Client: The target is a PemK/MazF family toxin from a type II toxin-antitoxin system of Planctomycetia.

Target sequence: MKLQRGDVVFLRFPFSDGTGSKVRPAVVVQSDRDNQRLESTIVVSITGNTRLVGKEPGHILVDVNTPEGKAAGLRFTSAVNTHGLFTLHTKLIEEHVGQLSPRLMAAVDATSKSGFVSEKTGK

Starting binder: MSYTELFVRIVKKEAEKIGALFYEEDGKFYLRGPDTKEGVSTPQKVLDEDEAREFAEIFILLYKKLR

The predicted pose of the binder on its target:
């Protein structure tokens, strides 16, 4: 699967006895160039816990009652949690469900760049 | 105890249960199995207990899917 920066994806984890699965949404933040050449990508988590929106700049609201939130493909209003950063093999991504708008990605970028400063300083 | 420390404690406990090697290097956290596959997590900030548990759960589950 070819991933693009801003893609909203589902990470599906089956329950141990096959009675269903747990789904964890995330957004791809790795550049399109790196997504094309690497077997791994970088995502930030999406949480249904919106209590910190407006209190922590790293929590960015995705309101599913708006056209922008509907385009993200989420089932209920959530927050992008830019502090929850994971590098994962792209084969673990089973579903692409939507895309964050350019406006939401700009907000993620502003917060993610702040959170990535130590990583980007050559460490 | 900080919530980052809670995240670490949960992952370490789960890693021991499943036989994964958990370690930190250059501000990144790794889970590695005996067959050289590894997962990487770099939580920048962990704000409460619910986040610590959620991030730990995601990290362990990502590693388990790699096996």

Consultant: All structures and outcomes here are computed predictions, untested by experiment.

Client: The first round changes the binder's second helix: leucine in place of Ile58, glutamate in place of Leu61 and leucine in place of Lys65.

Consultant: Ile58 rests against the target's Arg24 and Phe86, and Leu61 against Phe13. Lys65 touches Phe13 and Leu92, hydrogen-bonds to Arg12's backbone and pairs with Glu94. The modelled interaction stays about level, so the starting design remains the incumbent. Glu61 gains salt bridges to the target's Lys22 and Arg24 while Leu65 loses the lysine's polar links, perhaps an even trade.

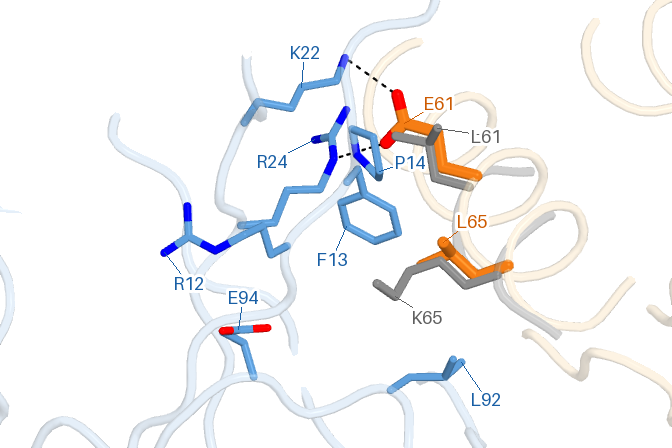
Leucine at 65 and glutamate at 61 near the target's Phe13, Lys22, Arg24 and Glu94, with old side chains gray, new ones orange and target residues blue. These views use one predicted model apiece and draw its polar contacts as dashes; the text follows the consensus of the predictions, so the two can differ.

Client: What about alanine in place of Val40, on the binder's third strand?

Consultant: Val40 makes a backbone hydrogen bond with the target's Thr87. The variant is expected to be a weaker binder, and no reliable complex emerges. Alanine favors strands less than valine does, which may loosen the pairing.

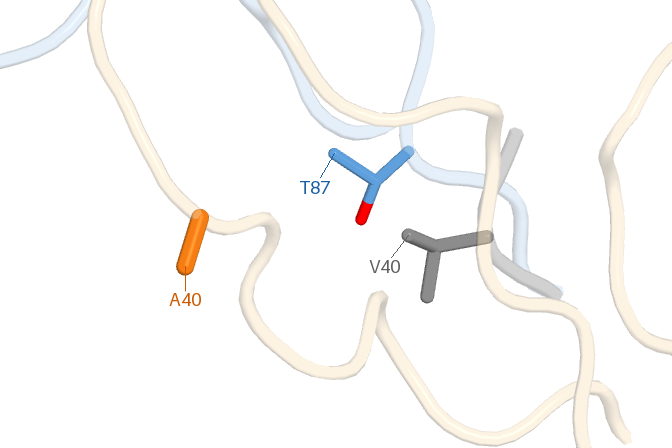
Alanine at 40, overlaid on the earlier pose, beside the target's Thr87.

Client: And lysine in place of Gln44, along the same strand?

Consultant: Gln44 bonds backbone to backbone with the target's His83 and touches Gly115. Lysine is predicted to diminish binding. The binder's placement becomes uncertain, so an unwelcome positive charge is only a guess.

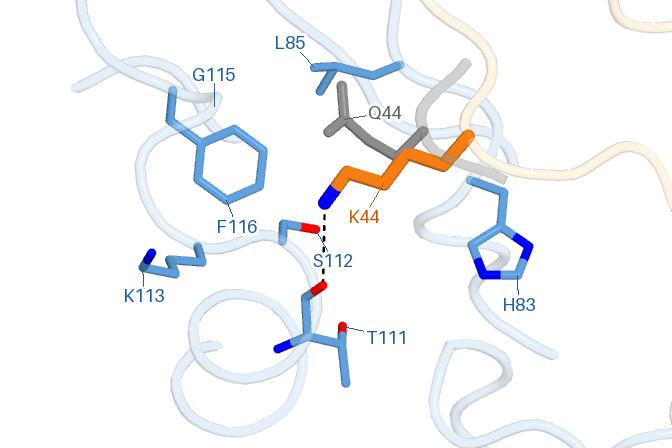
Lysine at 44 near the target's His83, Lys113 and Gly115.

Client: Suppose we put valine in place of Thr42, and aspartate in place of both Glu51 and Glu54?

Consultant: Thr42 pairs with the backbone of the target's Leu85. From the helix, Glu51 hydrogen-bonds to His59 and Asn81, and Glu54 to Thr47. The modelled interaction gets weaker, with no dependable arrangement. Aspartates may be too short to reach those partners, though the valine could also be responsible.

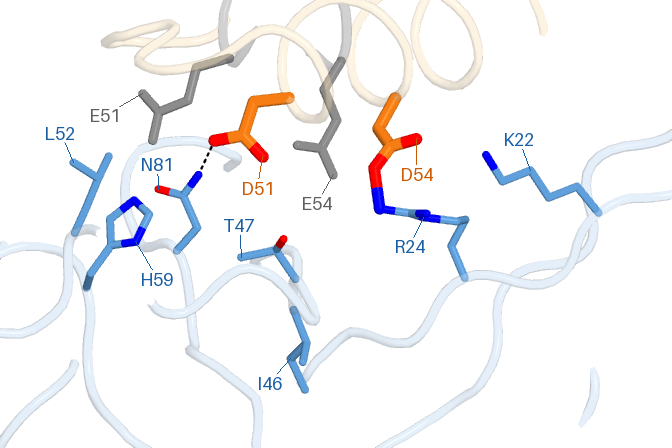
Aspartates at 51 and 54 near the target's Thr47, His59 and Asn81.

Client: How does phenylalanine in place of Leu61 fare?

Consultant: Leu61 lies against the target's Phe13. This change is predicted to diminish binding and leaves the docking unresolved. A rigid ring may fit poorly where a more flexible chain sits.

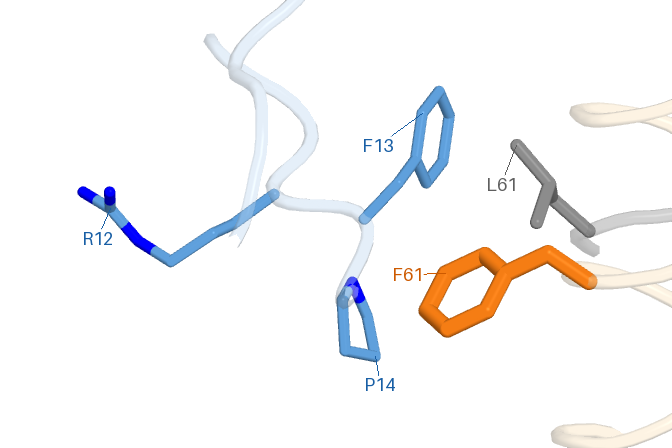
Phenylalanine at 61 beside the target's Arg12, Phe13 and Pro14.

Client: Its neighbor, then: tyrosine in place of Leu62?

Consultant: Leu62 touches both Phe13 and Phe86 of the target. A weaker binder is expected, without a trustworthy pose. Tyrosine's bulk and hydroxyl probably suit this greasy patch badly.

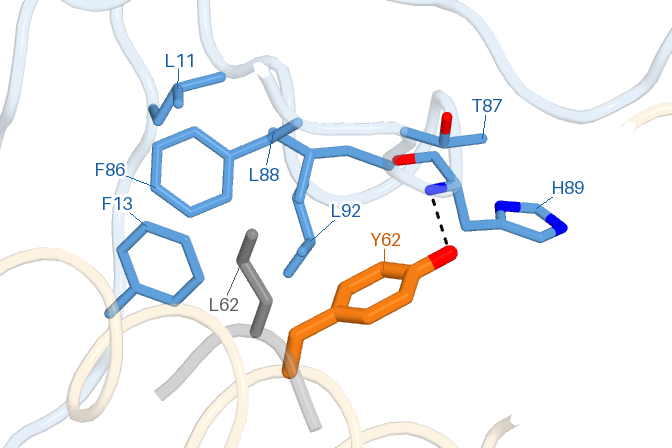
Tyrosine at 62 near the target's Leu11, Phe13 and Phe86.

Client: What does glutamine in place of Pro43 do?

Consultant: Pro43, in the third strand, only grazes the target's His83 and Leu85. Glutamine is predicted to boost binding greatly, giving a new incumbent. Gln43 bonds to Leu85's backbone and touches Phe116, while the backbone bond with Thr87 passes from the binder's Val40 to Ser41. Proline has no backbone NH to donate, so replacing it probably lets the strands pair more fully.

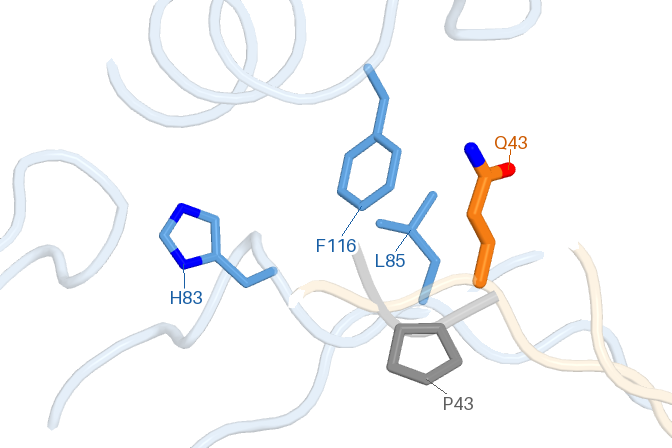
Glutamine at 43 with the target's His83, Leu85 and Phe116.

Client: Next is leucine in place of Phe59, in the helix.

Consultant: Phe59 leans on the target's Phe86. The modelled interaction gets stronger, and this becomes the incumbent. Leucine keeps the same partner, so the contacts don't explain the gain; a smaller side chain may simply fit better.

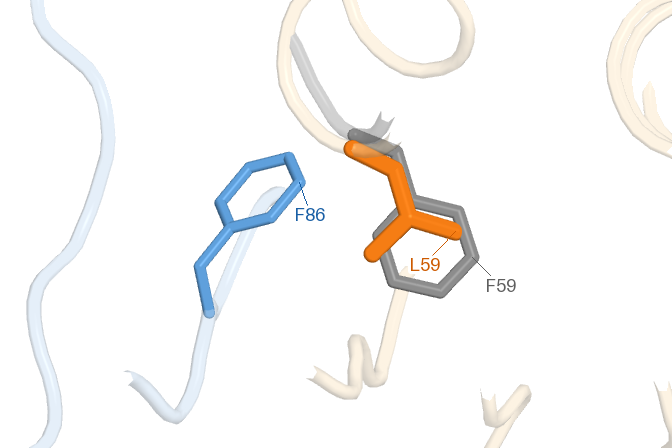
Leucine at 59 against the target's Phe86.

Client: And tyrosine in place of that new Leu59?

Consultant: Leu59's partner is the target's Phe86. The variant is expected to be a much weaker binder, so leucine stays. Tyr59 still reaches Phe86, but the binder's Val40 loses touch with the target's Leu88. Both aromatics trail leucine, suggesting limited room, and a hydroxyl may add a burial cost.

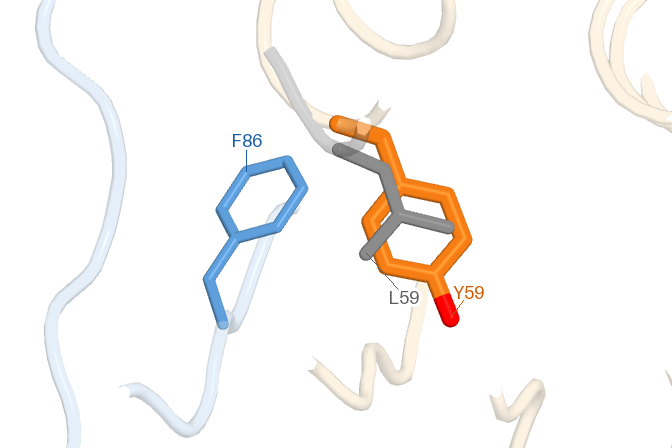
Tyrosine at 59 against the target's Phe86.

Client: Take alanine in place of Thr42, leucine in place of Glu57 and glutamate in place of Leu62 together.

Consultant: Thr42 now touches the target's Phe86 and bonds to Leu85's backbone. Glu57 forms salt bridges with Lys22 and Arg24, and Leu62 nestles among Leu11, Phe13 and Phe86. The modelled interaction gets far weaker, and no convincing complex forms. Burying a charge and removing salt bridges could both hurt, but no single change can be blamed.

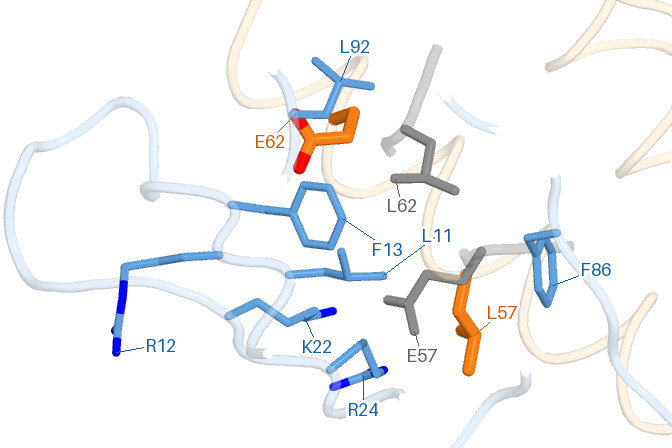
Glutamate at 62 and leucine at 57, overlaid on the earlier pose, near the target's Phe13, Lys22, Arg24 and Phe86.

Client: What about tyrosine in place of each of Ser41, Gln44 and Ile58?

Consultant: Ser41 pairs with the target's Thr87, Gln44 now just brushes His83 and Gly84, and Ile58 meets Arg24 and Phe86. The trio is predicted to diminish binding sharply. Tyr41 adds contact with Thr87, Tyr44 stays peripheral, and Tyr58 extends to Leu11 and Ser45. Yet the binder's Lys45 comes away from the target's His83, and Glu57 loses close contact with Lys22, so the rings may be displacing neighbors.

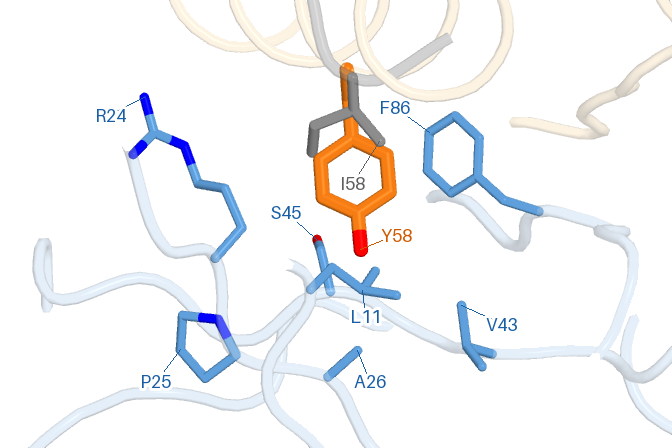
Tyrosine at 58 near the target's Leu11, Arg24, Ser45 and Phe86.

Client: And tyrosine in place of Ser41 alone?

Consultant: Ser41 offers its backbone bond to the target's Thr87. The modelled interaction gets weaker, though less so than with the trio. Tyr41 keeps that bond and adds hydrogen bonding and packing with Thr87, so the contacts leave the loss unexplained.

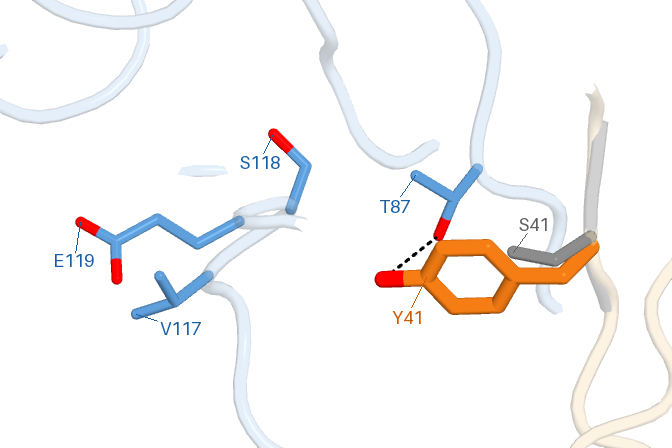
Tyrosine at 41 near the target's Thr87, Val117 and Glu119.

Client: How about tryptophan in place of Ile58?

Consultant: Ile58 sits against the target's Arg24 and Phe86. Tryptophan is expected to make a weaker binder. It reaches further, to Leu11, Pro25, Ala26 and Ser45, but the binder's Val40 and Glu57 lose their packing with the target's Leu88 and Lys22. The large ring may wedge the surfaces apart.

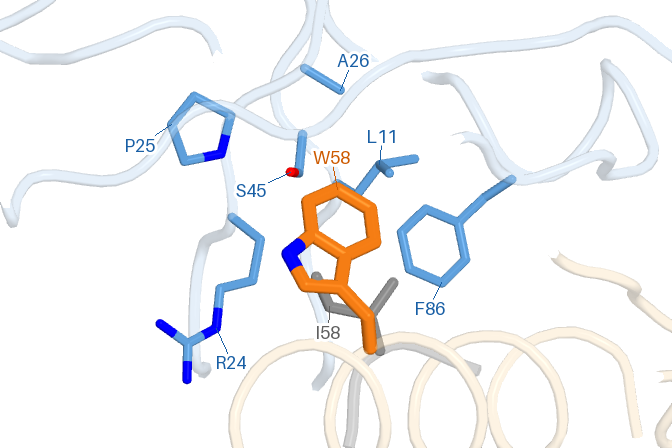
Tryptophan at 58 among the target's Leu11, Arg24, Pro25, Ala26, Ser45 and Phe86.

Client: What happens with alanine in place of Gln44?

Consultant: Gln44 only skims the target's His83 and Gly84. Predicted binding is essentially unchanged, and the incumbent stands. Alanine still brushes His83, suggesting that glutamine's side chain contributes little in this arrangement.

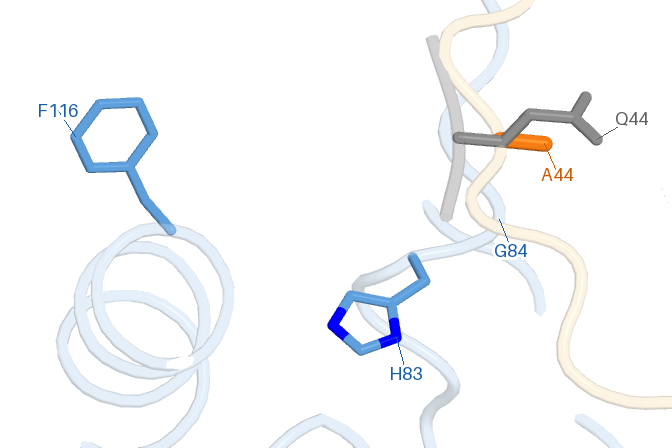
Alanine at 44 near the target's His83, Gly84 and Phe116.

Client: Now lysine in place of both Glu16 and Leu47, with asparagine in place of Phe55.

Consultant: Glu16, in the first helix, has no consistent target partner. Leu47, in a loop, touches the target's Glu56, and Phe55 covers Asn81, His83, Gly84 and Phe86. The combination is predicted to boost binding and becomes the incumbent. Lys16 remains uninvolved, Lys47 touches Glu56 and His83, and Asn55 retains only Phe86. The binder's Gln43 and Lys45 gain hydrogen bonds to the backbones of the target's Val117 and Thr111, respectively. Lysine may suit the acidic Glu56, and a smaller residue at 55 may let the strand settle, but the credit can't be divided.

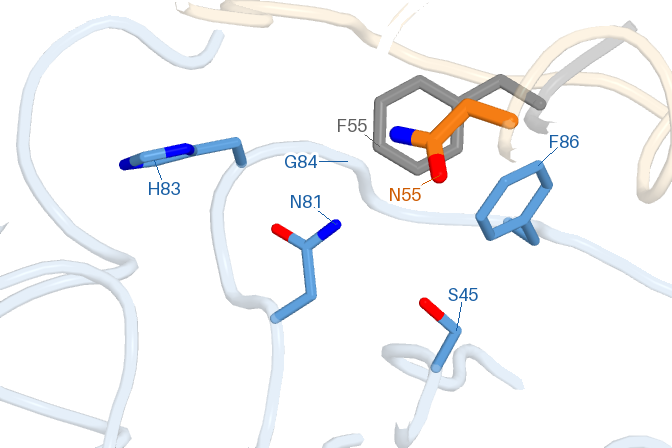
Asparagine at 55 near the target's Asn81, His83, Gly84 and Phe86.

Client: And alanine in place of Lys45?

Consultant: This loop lysine touches the target's His83 and Phe116, pairs with His83's backbone and hydrogen-bonds to the backbones of Thr111 and Ser114. With alanine, the modelled interaction gets weaker. The His83 backbone bond and Phe116 contact survive, but the Thr111 and Ser114 bonds vanish. The binder's Gln43 also lets go of Val117, and its Lys28 loses a salt bridge to Glu119. Lysine probably helps hold the target's C-terminal stretch in place.

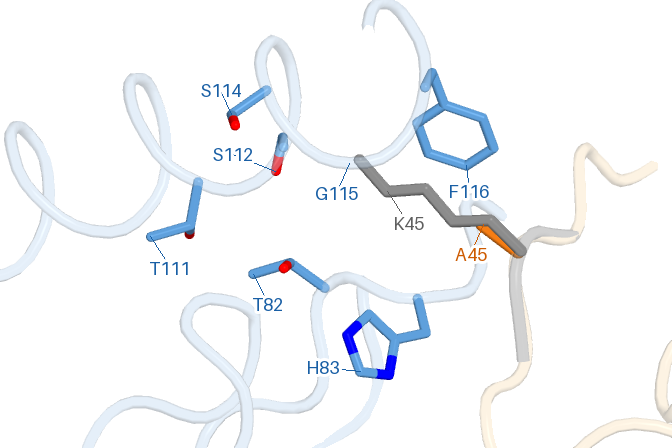
Alanine at 45 near the target's His83, Thr111, Ser114 and Phe116.

Client: Which design comes out best?

Consultant: The one carrying Lys16, Gln43, Lys47, Asn55 and Leu59. It is expected to be a far stronger binder than the start, with a confidently predicted interface.

Its sequence: MSYTELFVRIVKKEAKKIGALFYEEDGKFYLRGPDTKEGVSTQQKVKDEDEARENAEILILLYKKLR

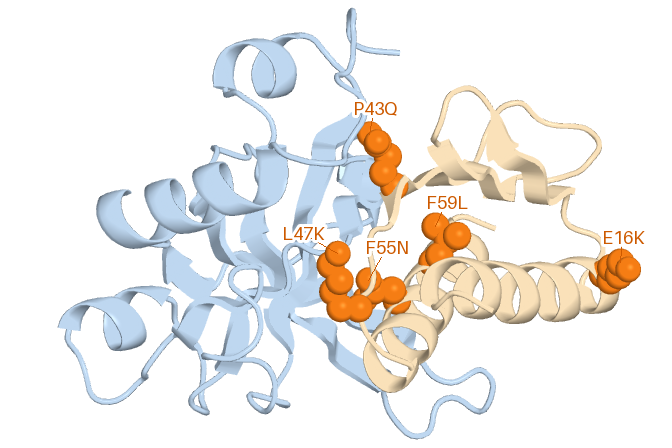
The whole final complex, with the target pale blue, the binder pale orange and side chains that differ from the start as orange spheres.

Client: So what does this target want from a binder?

Consultant: The predictions favor a strand and adjoining loop, binder positions 41 to 45, paired with the backbone of the target's His83, Leu85 and Thr87. They prefer serine to tyrosine at 41, glutamine to proline at 43, and a lysine at 45 that reaches Thr111 and Ser114. Alanine is tolerated at 44.

On the helix, they favor medium aliphatic side chains, Ile58, Leu59, Leu61 and Leu62, over the target's Phe13 and Phe86. Polar partners surround that patch: the binder's Glu51 and Glu54 for His59, Asn81 and Thr47, Glu57 for Lys22 and Arg24, and Lys65 for Glu94, though none of these is changed alone. Lys47 and Asn55 have support only together with Lys16.

Above all, the predictions argue against proline in the pairing strand and bulky aromatics at 58, 59, 61 and 62, even where a ring touches more of the target.